A largely helical protein surface that mixes charged and amide side chains with nonpolar ones poses two problems for a binder: it has to cover the greasy parts closely, and it has to offer partners to the polar groups it takes out of water. The target here was a bacterial RidA family protein, and the binder was a nanobody. The structures and binding effects below are all model predictions, and experiments might show something different.

Target sequence: MERTYLEPEGLAAPPEPYAHAIRCGDTVYIAGQVAFDEHNNVVGIGDPRKQAERVWHNIRLAVEAAGGKLADVIKITVFLADIRHAPDEIAVRQQLFEPGRCPICTQVQVANLGLPELLMEVDAIAVLK

Starting nanobody: QVQLQESGGGLEQPGGSLRLSCATSGVVYDLVGQGWYRQAPGKQRELVATFISEDFNNYADFVEGRFTISRDNAKNTVYLQMNGLRPEDTAVYYCHAIVQRRGGWTFDHYWGQGTQVTVSS

Structure prediction before any mutation:
């Protein structure tokens, strides 16, 4: 099955050796997205709601680069710097998916993320139609 | 008491436009989401659009770029500009609000009474 390595428009080149997304057939594997702007600057510092909005904005860019839509995301893992930020991610996510059509989810607190200003990171798997 | 005041529905011709509005008042905690759903006869209620932020909104696939959601933050009022109307857009349109309670993990959902949009065939 052919692999397509994606460079989503609106996402800066990864600052480390990884791909933002890889499409394999109808499945898209999306690397953990954080609250980076198009220049890899952290937005929403100290603001978990704003970071959740940017994370999901970045997931949308990644899945659309593969020819999909946000509704095609079927699985996510949410990594939080502080579990008390979980409601901020939930508040954004529940606006993006219809009831009964939400992705499967694991949400956990971790000791550290890649930069101290990052409050969350979300990886995703999408299955395109 | 949280109250949703909808307006803007009506009868339109194919290709026409309508603008729906919904004011949300009486919120004691955080208003964290506002949007629109619709329900046609014999069908389930379905998402049309949600307003998340000025730069990030969500639309159902059937919208196909024809509708635009916006918000007046000072009034907690969300709008749905509906252009290029088609007969299949005929439905009752419901305003939707999500309020996050104190404690952070509880989200209450509120619905308007609905406003009829009818597009002649």
């Amino acid at each position: 099955m052919e692999r397509t390595y994606l460079e989503p428009e609106g996402l800066a080149a990864p600052p480390e050796p990884y791909a933002h997304a890889i499409r394999c057939g109808d499945t898209v594997y999306i690397a953990g997205q954080v609250a980076f702007d198009e220049h890899n600057n952290v937005v929403g510092i100290g603001d978990p709601r704003k970071q959740a909005e940017r994370v999901w904005h970045n997931i949308r860019l990644a899945v659309e680069a593969a020819g999909g839509k946000l509704a095609d995301v079927i699985k996510i893992t949410v990594f939080l710097a502080d579990i008390r930020h979980a409601p901020d991610e939930i508040a954004v996510r529940q606006q993006l998916f219809e009831p009964g059509r939400c992705p499967i989810c694991t949400q956990v607190q971790v000791a550290n993320l890649g930069l101290p200003e990052l409050l969350m990171e979300v990886d995703a798997i999408a299955v395109l139609k | 008491q949280v109250q949703l005041q909808e307006s803007g529905g009506g009868l339109e011709q194919p290709g026409g436009s309508l603008r729906l509005s919904c004011a949300t008042s009486g919120v004691v905690y955080d208003l964290v989401g506002q949007g629109w759903y619709r329900q046609a006869p014999g069908k389930q209620r379905e998402l049309v659009a949600t307003f998340i932020s000025e730069d990030f909104n969500n639309y159902a696939d059937f919208v196909e770029g024809r509708f635009t959601i916006s918000r007046d933050n000072a009034k907690n009022t969300v709008y749905l500009q509906m252009n290029g109307l088609r007969p299949e857009d005929t439905a009752v349109y419901y305003c939707h609000a999500i309020v996050q309670r104190r404690g952070g993990w509880t989200f209450d959902h509120y619905w308007g009474q609905g406003t009829q949009v009818t597009v002649s065939s």

Residues are numbered sequentially along each chain, without an antibody numbering scheme. At the start, the nanobody's CDR2 lay against target W56, H57, R60, Q95 and L96, while CDR3 covered the helical stretch from target A86 to Q94. This sequence was the first baseline, and every design was built on and compared with the baseline of the moment.

N58P/G104V was computed to be strongly unfavorable. In CDR2, N58 had hydrogen-bonded to target R60 and the backbone of target L96. Proline kept only the packing on L96, and neighboring N57 lost its backbone bond to R60. In CDR3, V104 made no steady contact. Losing the polar links was a plausible cause, though the changes were not separated.

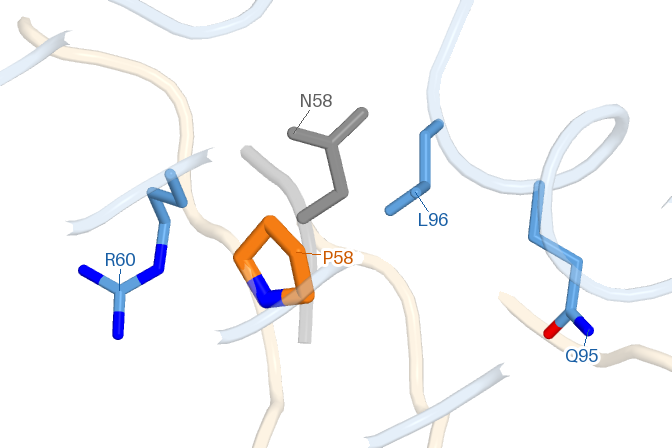
N58P, with the old side chain in gray, the new one in orange, and target R60, Q95 and L96 in blue. Here and below, any dashes link polar atoms that lie close in one sampled model; the text follows the consensus of the predictions, so the two can differ.

T50V/D55E, both in CDR2, came out unfavorable. Valine is close to threonine in shape and still packed on target Q95, but without a hydroxyl it lost the hydrogen bond to that residue's backbone. Binder position 55 only grazed target H57 either way, which made the missing bond the likelier explanation.

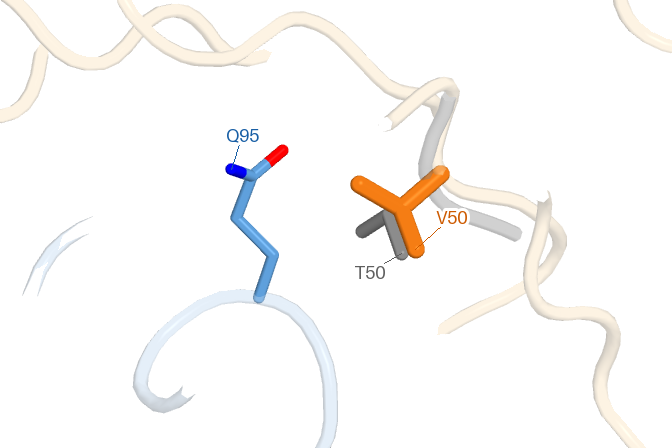
T50V beside target Q95.

For N58K/Q100F, the computed effect was strongly unfavorable, and no reliable pose emerged. The changes replaced the CDR2 amide that bonded to target R60 and the CDR3 amide that bonded to target R49. Lysine might have been repelled by R60, and phenylalanine could not supply an equivalent hydrogen bond.

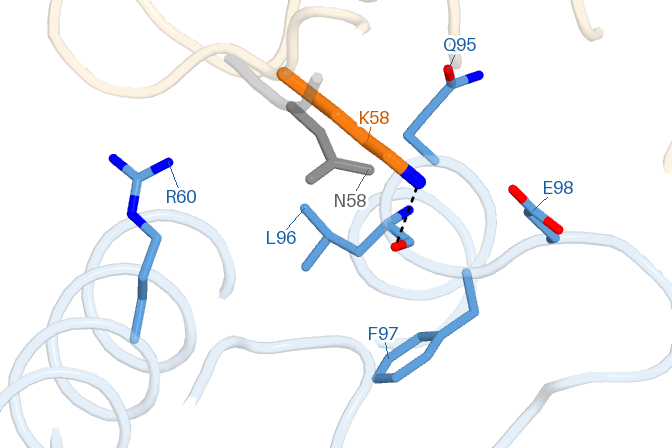
N58K with target R60, Q95, L96, F97 and E98.

D30E/V32T, in CDR1, was computed to be about neutral and was not kept. The longer E30 formed a salt bridge with target R49, where D30 had made no steady contact. T32 preserved valine's packing on target A91 and its backbone bond to target Q95. The added ion pair brought no evident net benefit.

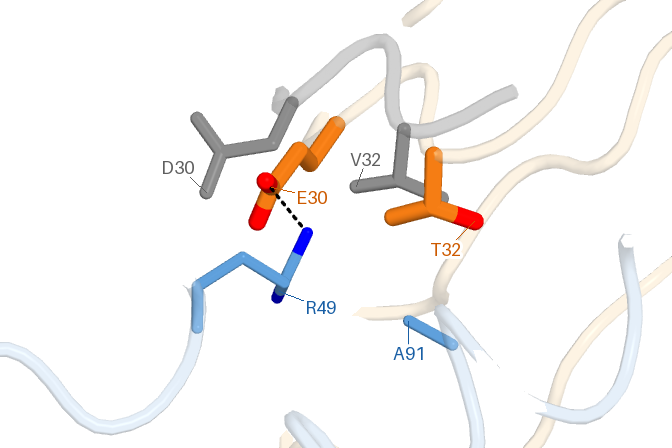
V32T and D30E with target R49 and A91.

N58F/F107Y proved strongly unfavorable in the prediction, leaving the binder's placement uncertain. Phenylalanine could not reproduce the side-chain hydrogen bonds of N58. Tyrosine added a hydroxyl to the CDR3 ring that had packed on target P87, I90, A91 and Q94. Either change could have been responsible.

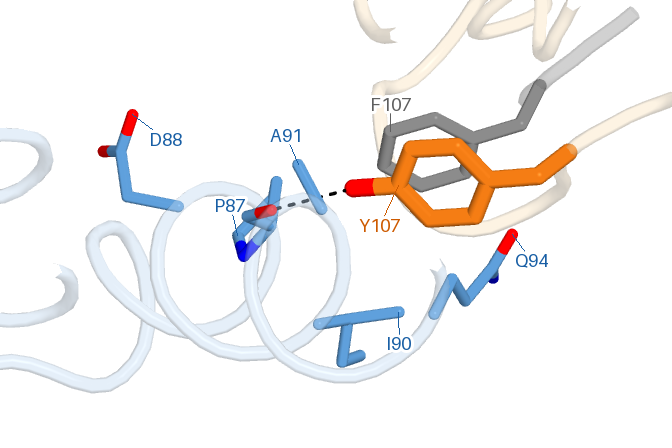
F107Y with target P87, D88, I90, A91 and Q94.

I52L/G104D was computed to be unfavorable. In CDR2, leucine retained isoleucine's packing on target Q95 and L96 but traded target E53 for V92. D104 found no steady partner, while binder D30 gained a salt bridge to target R49. Altered branching or the loss of a flexible glycine may have mattered, but the contacts did not settle it.

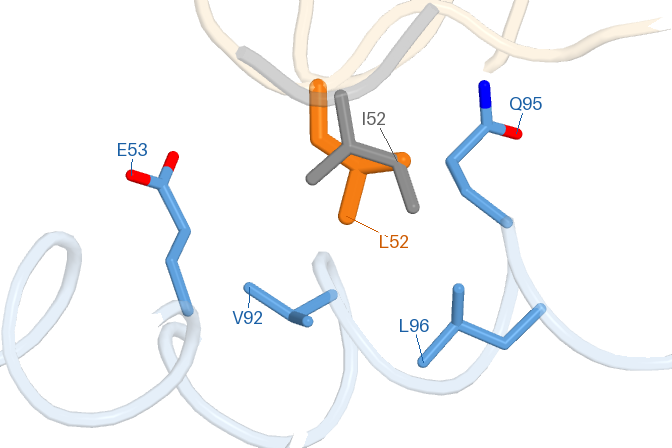
I52L with target E53, V92, Q95 and L96.

V32T/G103D was computed to be favorable and became the baseline. T32 kept the backbone bond to target Q95 but stopped packing on A91, and CDR3 position 103 made no steady contact before or after. Binder D30 gained a salt bridge to target R49, whereas the links from N58 to target R60, W105 to target I90 and H109 to target Q94 were lost. These shifts did not readily explain the improvement.

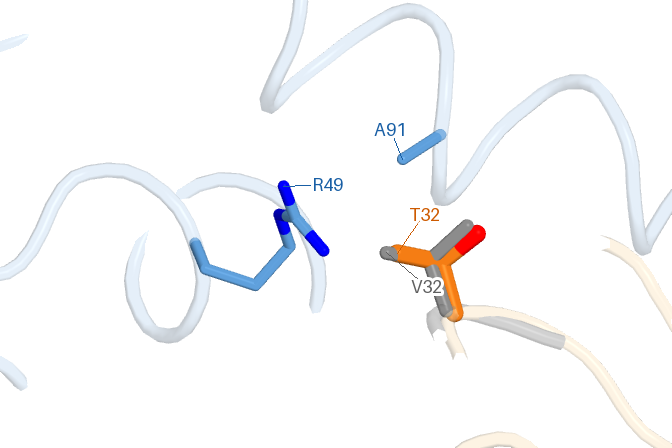
V32T with target R49 and A91.

With S53Q/F107Q, the prediction was strongly unfavorable and gave no dependable complex. Binder S53, in CDR2, had only brushed target E53, whereas F107 had packed on target P87, A91 and Q94. Exchanging that ring for a polar amide probably removed useful nonpolar cover, although a cost from the larger residue at 53 could not be excluded.

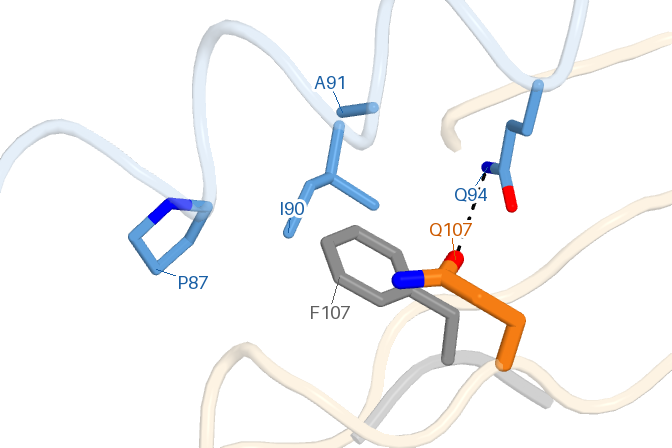
F107Q with target P87, I90, A91 and Q94.

G33N/G104D was also computed to be strongly unfavorable, with no settled pose. G33 in CDR1 had lain lightly against target Q95, and G104 against target P87. Glycine fits tight spaces and allows unusual backbone angles, so either might have mattered despite making so little contact.

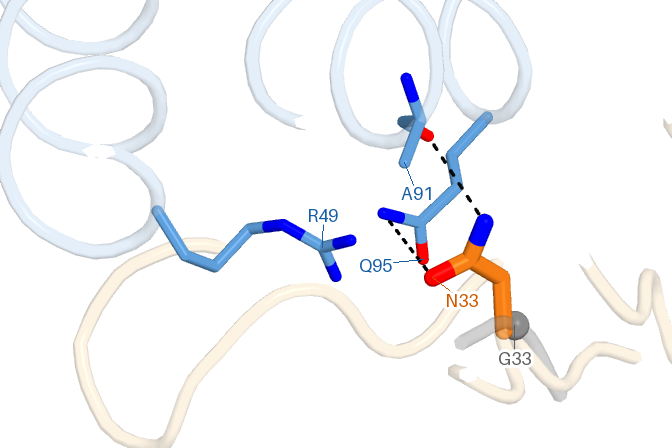
G33N with target R49, A91 and Q95.

S53T/Q100R gave a favorable computed result, and both changes entered the baseline. With its extra methyl group, T53 packed on target E53. R100 gave up glutamine's hydrogen bond to target R49 and brought a like charge near it, but packed on target P87 and formed a salt bridge with D88. Binder F56 also reached target L70, and W105 reached target I83. Together, the new contacts apparently outweighed any repulsion.

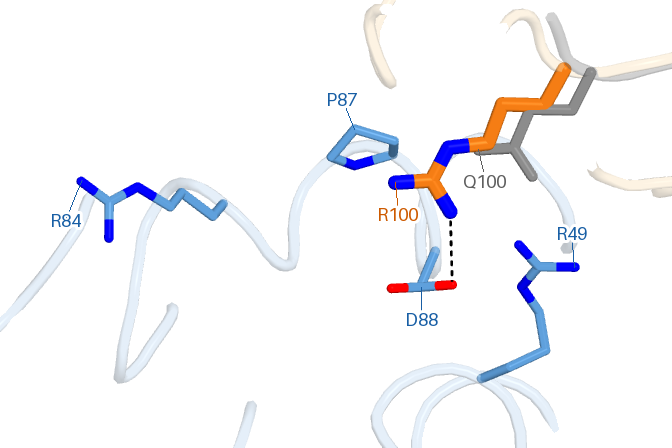
Q100R with target R49, R84, P87 and D88.

The computed outcome of D55E/F56Y was strongly unfavorable. In CDR2, F56 had nestled among target W56, H57, R60, L70 and L96, but tyrosine touched only R60. Binder N57 lost its backbone bond to R60, and E55 made no steady contact. The site seemed to have no room or partner for the hydroxyl, though D55E may have contributed.

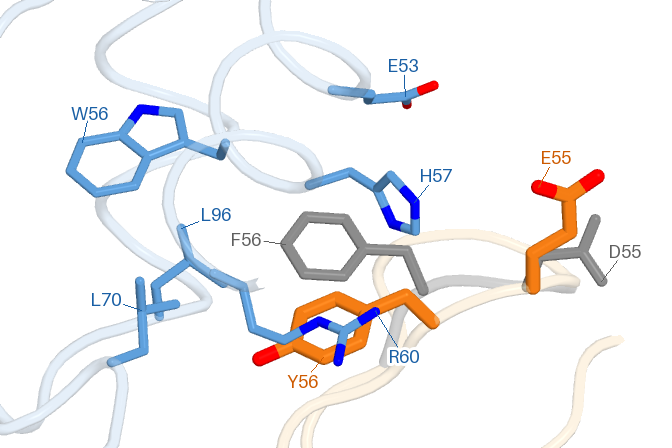
F56Y and D55E with target E53, W56, H57, R60, L70 and L96.

D30E/I98T was computed to be favorable and was carried forward. E30 maintained the salt bridge to target R49. In CDR3, I98 had hardly met target Q94, while T98 hydrogen-bonded to target Q95. Binder T32 lost its own bond to Q95, and W105 shifted from target A86 to R84. A small hydroxyl-bearing residue plausibly suited this polar spot, but its effect was not isolated.

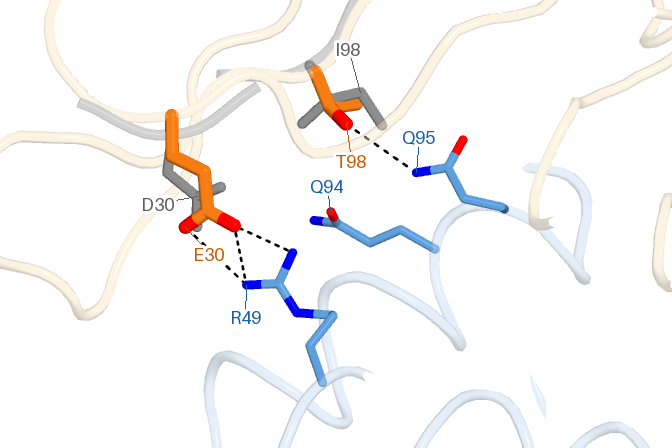
D30E and I98T with target R49, Q94 and Q95.

T32H/R100D turned out strongly unfavorable in the model. H32 packed on target R49 instead of A91 and made a backbone bond to target Q95. D100 paired with R49, abandoning arginine's contacts with target P87 and D88. Binder E30 lost its bridge to R49, and N58 its bond to the Q95 backbone. The new ion pair thus seemed merely to displace an existing one.

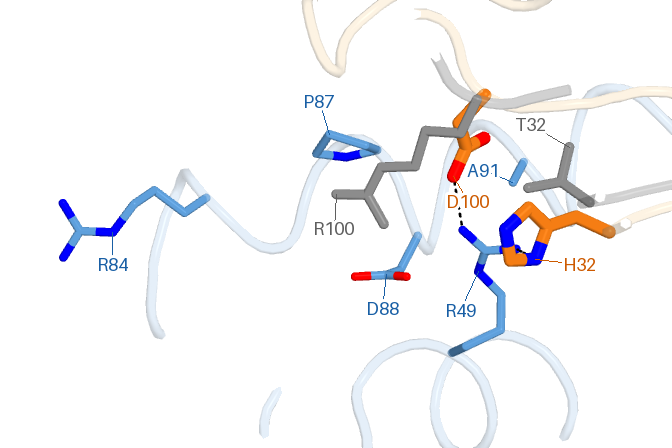
T32H and R100D with target R49, R84, P87, D88 and A91.

G33Q/N57Y was computed to be strongly unfavorable, and the binder could not be placed with confidence. Glutamine added bulk where glycine had skimmed target Q95, and tyrosine enlarged the CDR2 residue whose backbone bonded to target R60. As with G33N, crowding at binder position 33 was possible but unproven.

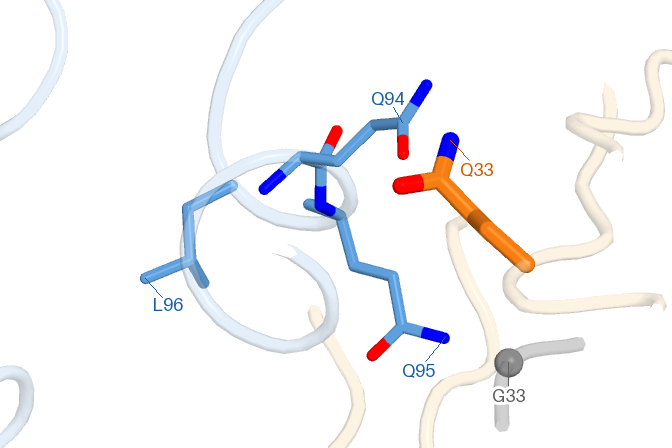
G33Q with target Q94, Q95 and L96.

For N57F/F107L, the calculation returned a strongly unfavorable result. F57 preserved the backbone bond to target R60. L107 still packed on target I90, A91 and Q94 but no longer reached P87. The smaller side chain may have left this patch poorly covered, though N57F could also have carried a cost.

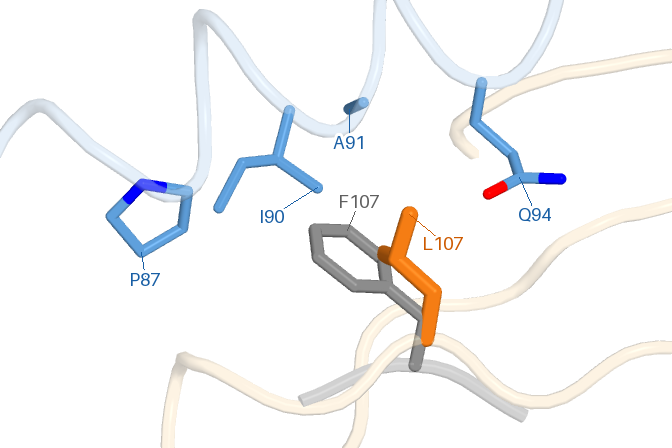
F107L with target P87, I90, A91 and Q94.

Q34L/F107W was computed to be unfavorable. Position 34 in CDR1 stayed at the fringe of target Q95. W107 retained all of phenylalanine's partners and added a hydrogen bond to target Q94, so the contacts did not account for the decline.

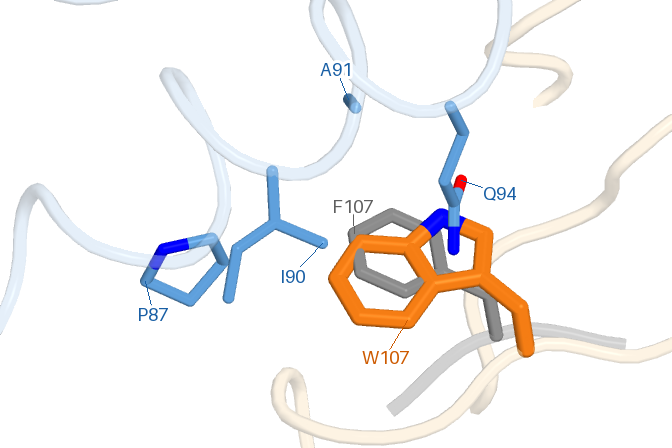
F107W with target P87, I90, A91 and Q94.

The best design was the last baseline, carrying D30E/V32T/S53T/I98T/Q100R/G103D. It had a confidently predicted interface and was computed to be far more favorable than the start.

Final nanobody: QVQLQESGGGLEQPGGSLRLSCATSGVVYELTGQGWYRQAPGKQRELVATFITEDFNNYADFVEGRFTISRDNAKNTVYLQMNGLRPEDTAVYYCHATVRRRDGWTFDHYWGQGTQVTVSS

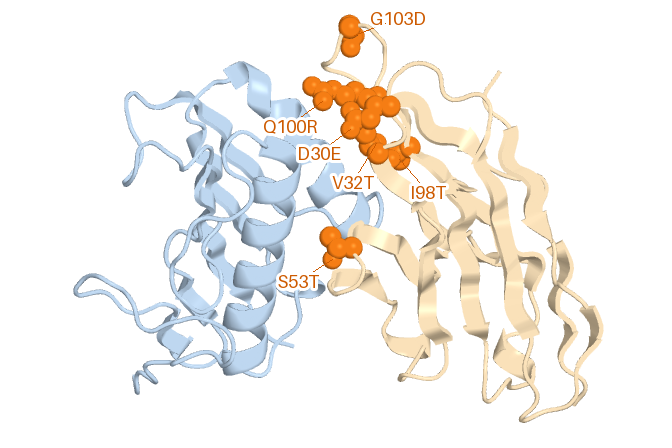
The final complex, with the target in pale blue, the binder in pale orange, and the side chains that differ from the start as orange spheres.

The predictions favored a binder resting on two phenylalanines: F56 against target W56, H57, R60 and L96, and F107 across target P87, I90, A91 and Q94. Binder I52 and W105 extended this packing, while framework L47 and D61 met target E98 and K69, respectively. Around target Q95 and L96, the preferred side chains were small and polar, with binder T50 and N58 bonding to the backbone and T98 to Q95. The favored charges were an acid at binder position 30 for target R49 and arginine at 100 for target D88, accompanied by threonines at 32 and 53 and aspartate at 103.

Because changes came in pairs, the individual preferences remain inferences. The predictions argued against replacing either phenylalanine, even with another aromatic residue, against removing the polar groups of T50 or N58, and against adding side chains at G33 or G104. They also gave no support for putting a ring at binder position 57 or an acid at 100. An extra salt bridge or hydrogen bond did not by itself ensure better predicted binding.